The target was an Rrf2 family transcriptional regulator from Pseudomonadota.

Target sequence: MQLMVSTDIALRTLIYLGQKNATATIQEVATACNISKTHLMKVVMTLVGANLLVSERGRNGGVRLALEPRDLSIGTVVRLMENNLALVVCMKGDAPTDSCPLLPRCRLKGVFSQAQDAFLASLDQSSLADLLA

Starting minibinder sequence: QSKEELFRMLLKAMLEIVDEVEEDEMDDFDRIFHLLQEDPEKNIKEFEKFLKKVAERLAREAQ

A model of the two together, with the target as the first chain:
Amino acid sequence: MQLMVSTDIALRTLIYLGQKNATATIQEVATACNISKTHLMKVVMTLVGANLLVSERGRNGGVRLALEPRDLSIGTVVRLMENNLALVVCMKGDAPTDSCPLLPRCRLKGVFSQAQDAFLASLDQSSLADLLA
Amino acid sequence: QSKEELFRMLLKAMLEIVDEVEEDEMDDFDRIFHLLQEDPEKNIKEFEKFLKKVAERLAREAQ
């Protein structure tokens, strides 16, 4: 099981901004983290839209953390960036339910839904501050 | 309609098209993102102009 590249980029960006503890431009983050500007731009906009980053204006504008590192759970980041943590096809957000031959009595989805919840709950035990230490 | 509310609406629009932005258009896209966060009301026409350019390119590519 592997997280999406966008989730990895998000975590690297957040770690960089937490270490800097100041505003950085998108170009600065791209250079510091060795990430293409194309991939980074989508991630940064997603993080700003979710209020995990704030954009700042002006000549030295860019983005900074919107929260203290200790208040940002790793589970929050993973939930935001992973649009499909489904372990089976029927857990996917766009999966048609009427196409599954095991419905309505299928228990497979419930078992893997519980495993997904446990995974995210485990990540909720860690904050961005834990990654900066 | 506050500037923050307008910016968030425009940010959603930018997210909807970001996958269609080519590598050679990305510097313009980044510039527009910063213009919109600076003053979305003042700079919305720059975003609209960028969207028109992307739409025209996509129309040419679909032929």

All structures here were predicted, and every verdict on binding was computed from them rather than measured.

## Design 1: D30E

D30E ranked better than the starting binder and became the current lead. On binder helix 2, D30 had rested against target I26, K37 and M41 and formed a salt bridge with K37. Glutamate kept that bridge and the contacts with I26 and M41, while binder F33 and H34 both reached target S55, the latter through a hydrogen bond. The extra methylene may have let the helix settle more favorably without giving up the charge pair.

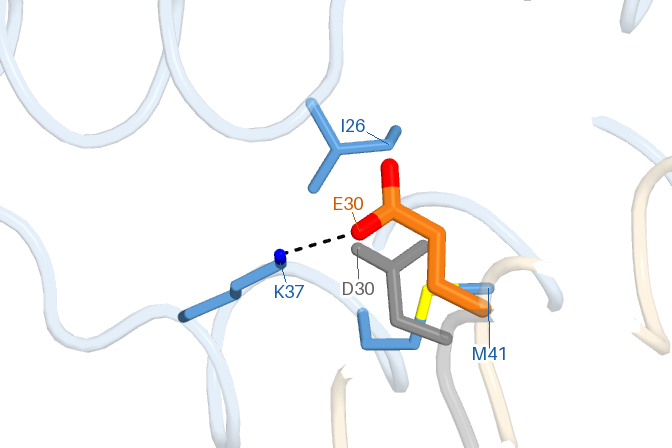
D30E, with the old side chain in gray, the new one in orange, and target I26, K37 and M41 in blue. Throughout, dashed lines are the polar contacts of just the one model drawn; the text counts only contacts that most of the models share.

## Design 2: R8Q

R8Q was predicted to be harmless but brought no gain, so it was not kept. R8, on binder helix 1, had hydrogen bonded to target N51 and the backbone of V48 and G49, whereas glutamine only grazed G49. Those bonds apparently contributed little, as often happens where water can replace a polar partner.

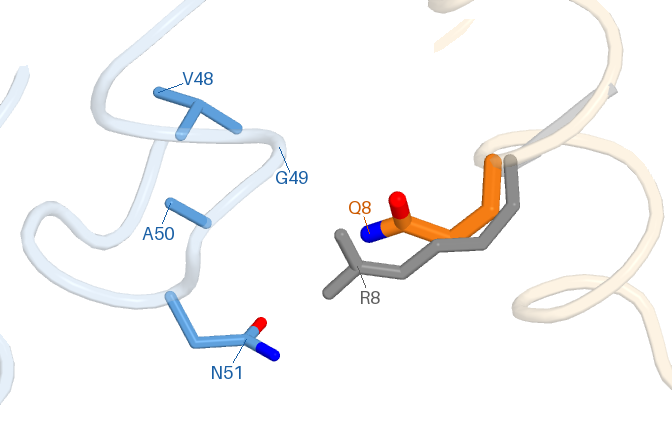
R8Q beside target V48, G49, A50 and N51.

## Design 3: R8Y+M26N+E30F+E38W

R8Y+M26N+E30F+E38W gave a large predicted loss and was dropped. The aromatics at binder positions 30 and 38 kept their neighbors but could not form the salt bridges to target K37 and R57. Binder M26 had spanned target K37, T38 and M41, while the shorter, polar asparagine reached only M41. Y8 lay against target G49 without the arginine's hydrogen bonds, and binder F33 lost touch with target S55. Lost charge pairing and thinner packing are both plausible causes, but they cannot be separated here.

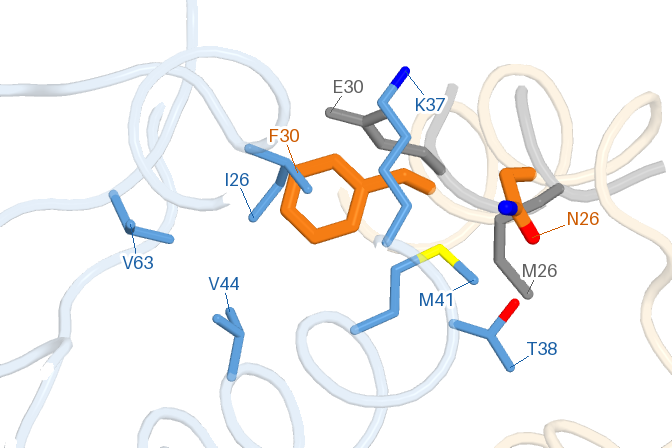
E30F and M26N, with target residues including I26, K37, T38 and M41.

## Design 4: K52A

The predicted effect of K52A was neutral, and the current lead stayed. This position is on binder helix 3, where neither lysine nor alanine made lasting contact with the target.

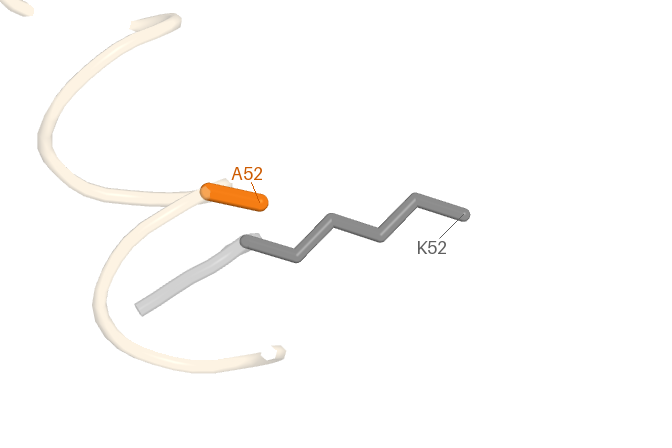
K52A on the binder, with no target residue near enough to show.

## Design 5: L15G+D27F+E38F

L15G+D27F+E38F was a far poorer predicted binder and was discarded. It could not be placed reliably on the target, so only the old contacts offer clues. Binder L15 had leaned on target M45, and D27 and E38 had paired with target K37 and R57. Glycine removes a hydrophobic side chain and tends to destabilize helices, while phenylalanine offers no negative charge to either basic partner. Any of these changes could have contributed.

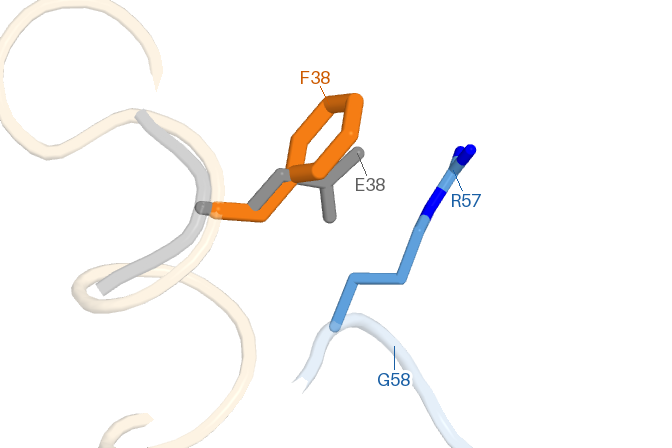
E38F near target R57 and G58, with the variant overlaid on the earlier design's pose.

## Design 6: A13G+D19E+V21A+Q37I

A13G+D19E+V21A+Q37I ranked far worse and was not kept. Binder D19 had formed a salt bridge with target K42, which glutamate hardly contacted despite its identical charge. I37 stayed against target S55 and added a backbone hydrogen bond to R57. Other contacts shifted both ways, with binder F33 gaining target I26, for example, and binder F29 losing target M41.

Binder positions 13, in helix 1, and 21, in the following loop, were off the interface, though shrinking them could have loosened the fold. That and the missing bridge are reasonable suspects, but neither was tested alone.

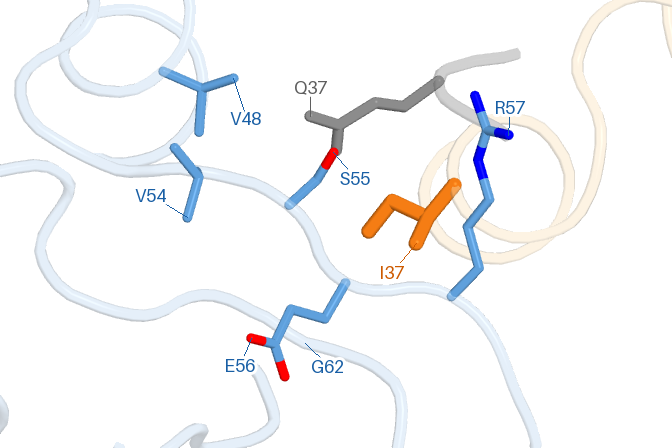
Q37I among target residues including V48, S55, E56 and R57.

## Design 7: L11K

L11K was predicted to be very harmful and was rejected. From binder helix 1, L11 had covered target M45 and V48, and with lysine there the prediction found no dependable bound arrangement. Since this was a lone mutation, the loss belongs to position 11. The likely reason is the cost of pulling a charged amine out of water and onto a hydrophobic patch.

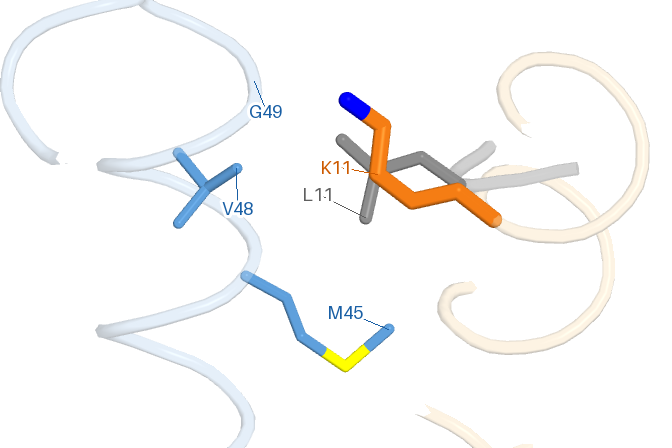
L11K next to target M45, V48 and G49.

## Design 8: F7Y+L11Q+M26R+F33Q

For F7Y+L11Q+M26R+F33Q, the predicted effect was strongly negative, leaving the current lead in place. Binder F7 had touched target V48, L11 had covered M45 and V48, and F33 had stretched across M41, M45, V48 and S55. All became more polar, and M26R put a positive charge at a position that had adjoined target K37. The variant had no trustworthy binding mode, probably because so much hydrophobic surface disappeared at once.

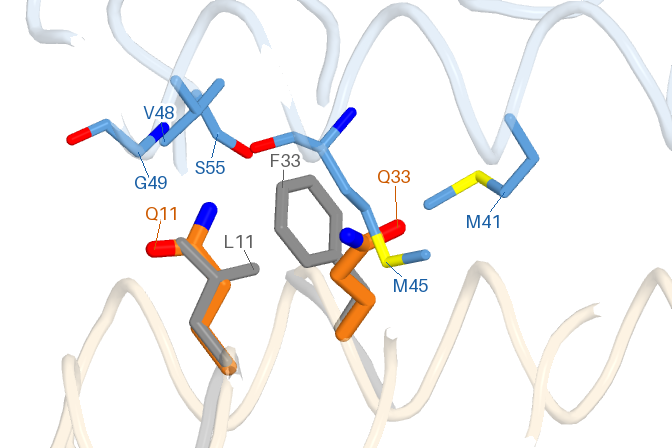
F33Q and L11Q, superimposed on the earlier design's pose, with target M41, M45, V48 and S55.

## Design 9: R8Y+L15W+V18W+H34T

A large predicted loss followed R8Y+L15W+V18W+H34T, so it was set aside. Binder L15 and V18 had sat against target M45, with V18 also meeting K42. Binder H34 had hydrogen bonded to target S55 and touched G62, and R8 had bonded around target G49. The variant's placement was too uncertain to read new contacts. The tryptophans may have been too bulky to fit against the target helix, although the other mutations could share the blame.

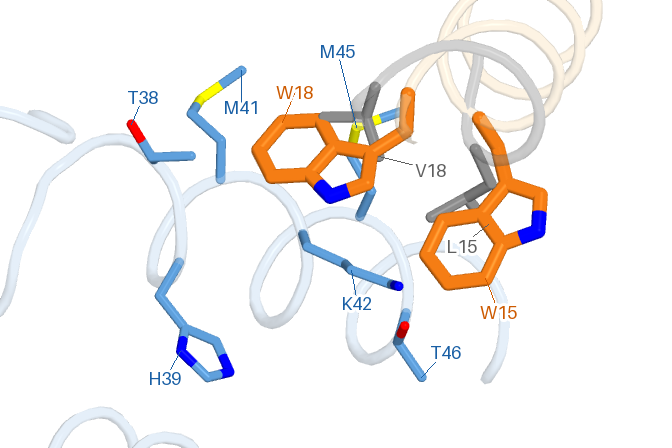
V18W and L15W, with target residues including M41, K42, M45 and T46.

## Design 10: K3R+Q37H+E56A

K3R+Q37H+E56A ranked about level with the current lead and was not adopted. Histidine at binder position 37 kept the contact with target S55 and added V48, while binder positions 3 and 56, on helices 1 and 3, stayed clear of the target. In this combination, an extra contact brought no evident benefit.

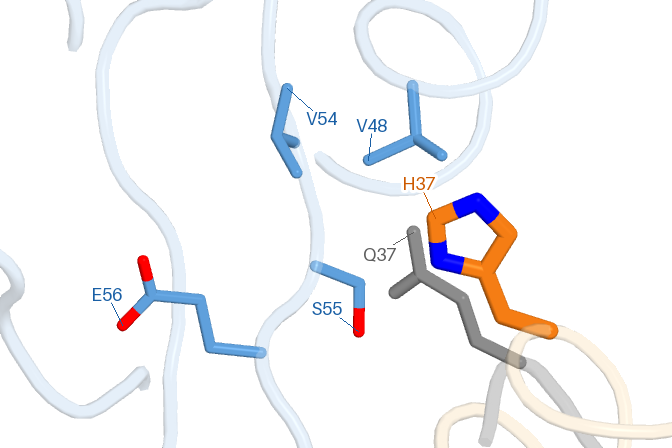
Q37H near target V48, V54, S55 and E56.

## Design 11: R8Q+L10Y+E38D+K53R

R8Q+L10Y+E38D+K53R was a better predicted binder and became the current lead, adding to D30E. Q8 again gave up the arginine's hydrogen bonds, only brushing target V48, G49 and N51. On binder helix 2, the shorter D38 preserved both the packing and the salt bridge with target R57. Binder positions 10 and 53 had no consistent target contact before or after.

The contacts do not explain this gain. R8Q alone had been neutral, which points to the other mutations or to the combination.

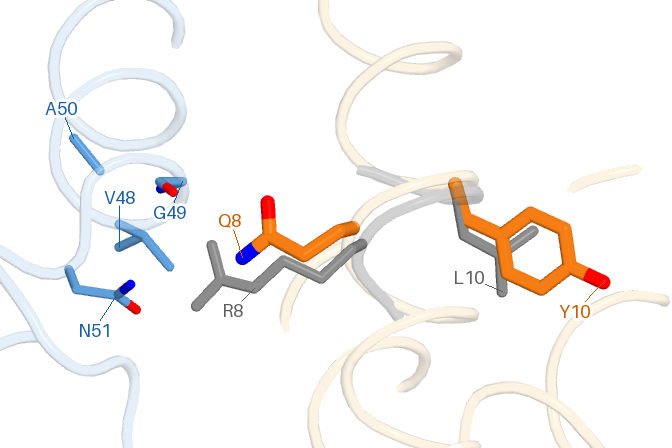
R8Q and L10Y, with target V48, G49, A50 and N51.

## Design 12: L15F

L15F ranked far worse, so leucine stayed. Phenylalanine retained the contact with target M45 and added K42, while binder F33 picked up target V44 and binder H34 picked up target R57. These added contacts do not account for a loss. One possibility is that the rigid ring fitted poorly between the helices and displaced the binder slightly. Touching more residues need not mean fitting them better.

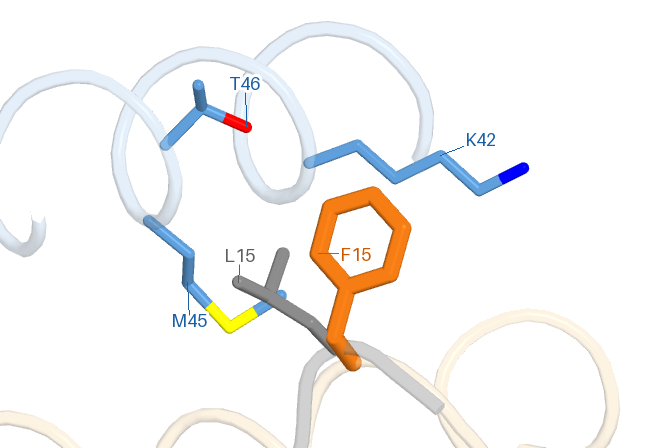
L15F beside target K42, M45 and T46.

## Design 13: I44V

I44V produced neither a predicted gain nor a loss and was not carried forward. Neither side chain engaged the target from this spot on binder helix 3, and the fold apparently tolerated losing a methyl group.

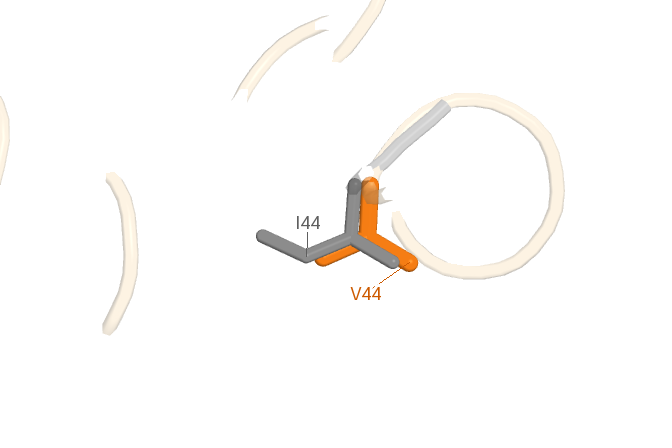
Binder mutation I44V, with no target residue within drawing range.

## Design 14: M14I+L15Y+M26L+E30Q

M14I+L15Y+M26L+E30Q was predicted to be highly harmful and was dropped. No reliable complex emerged. In the current lead, binder M14 and L15 had contacted target M45, M26 had lain across K37, T38 and M41, and E30 had paired with K37. Glutamine removed that negative charge, and branched residues replaced the flexible methionines. Given the L15F result, tyrosine at position 15 is a strong suspect, though it was not isolated.

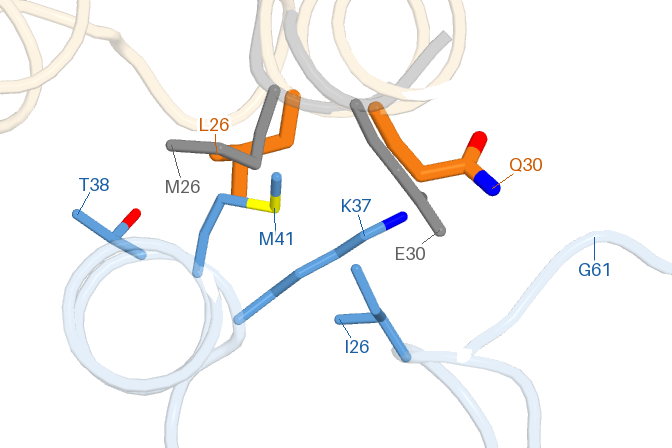
M26L and E30Q, overlaid on the earlier design's pose, near target I26, K37, T38 and M41.

## Design 15: Q37A+F47L+K52A

The predicted effect of Q37A+F47L+K52A was positive, making it the current lead. Binder Q37 had been hydrogen bonding to target S55, including its backbone, whereas alanine scarcely reached that residue. Elsewhere, binder Q8 settled against target G49. Positions 47 and 52 on binder helix 3 remained off the interface.

K52A had been neutral on an earlier lead, so Q37A or F47L may have helped by easing the fit or repacking the binder's core. The contacts alone do not settle it.

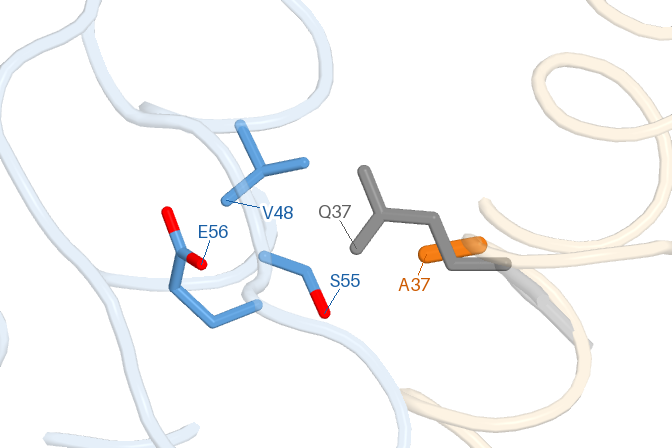
Q37A next to target V48, S55 and E56.

## Design 16: K42A

K42A was predicted to be harmless, with no gain to displace the current lead. This was the binder's own K42 on helix 3, distinct from target K42. Neither it nor the alanine held a target contact, which probably explains the indifference.

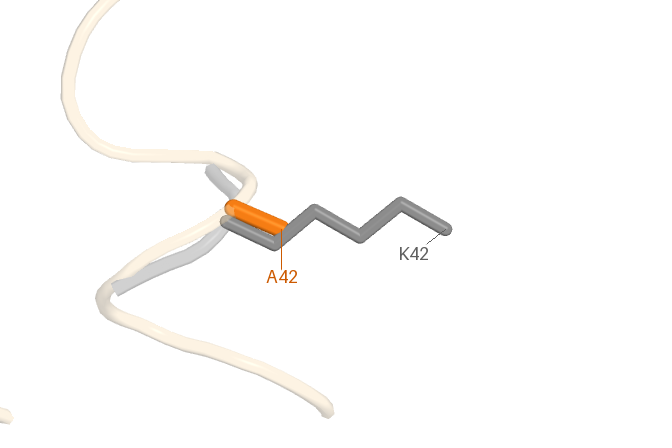
Binder K42A, with no target residue close enough to appear.

## Design 17: E22S

E22S ranked about the same and was not kept. Position 22 lies in the loop between binder helices 1 and 2, and neither residue there engaged the target. Binder H34 lost its contact with target G61 at no apparent cost.

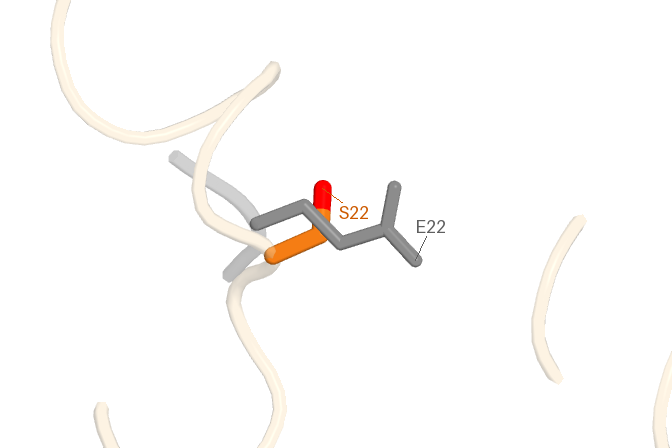
E22S on the binder, with no target residue nearby to draw.

## The final design and what the predictions favor

Design 15 was the best overall. It carried R8Q+L10Y+D30E+Q37A+E38D+F47L+K52A+K53R, ranked far better than the start and had a confidently predicted interface.

Final sequence: QSKEELFQMYLKAMLEIVDEVEEDEMDDFERIFHLLADDPEKNIKELEKFLARVAERLAREAQ

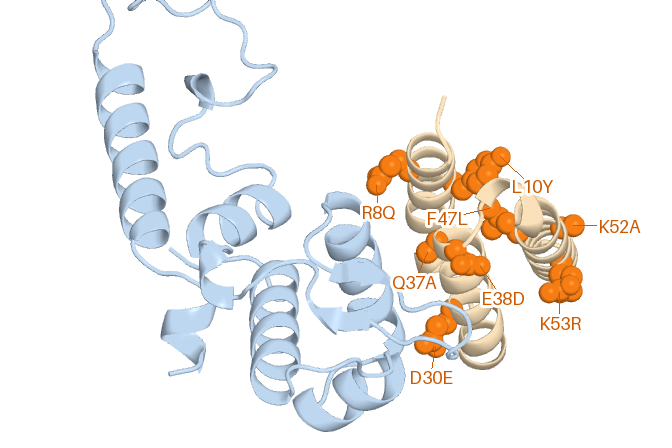
The final complex, with the target in pale blue, the binder in pale orange and side chains changed from the start as orange spheres.

The predictions favor a hydrophobic face over target M41, M45 and V48, supplied by F7, L11, L15 and V18 on binder helix 1 and by M26, F29 and F33 on helix 2. The clearest evidence supports leucine at positions 11 and 15, where a lysine and a phenylalanine, respectively, each caused a large predicted loss. Support for the rest comes from contacts or combined mutations.

Around that face, the favored designs set acids against the target's basic residues: binder D19 with K42, D27 and E30 with K37, and D38 or E38 near R57. Only the preference for glutamate over aspartate at position 30 was isolated. Binder H34 added a hydrogen bond to target S55, whereas the hydrogen bonds of binder R8 and Q37 appeared dispensable, and the tested helix 3 positions were tolerant.

For predicted binding, avoid charged or polar residues in the hydrophobic face and aromatic bulk at position 15. Be cautious about breaking the salt bridges at the rim too, since every combination that replaced one of those acids with an uncharged residue ranked far worse.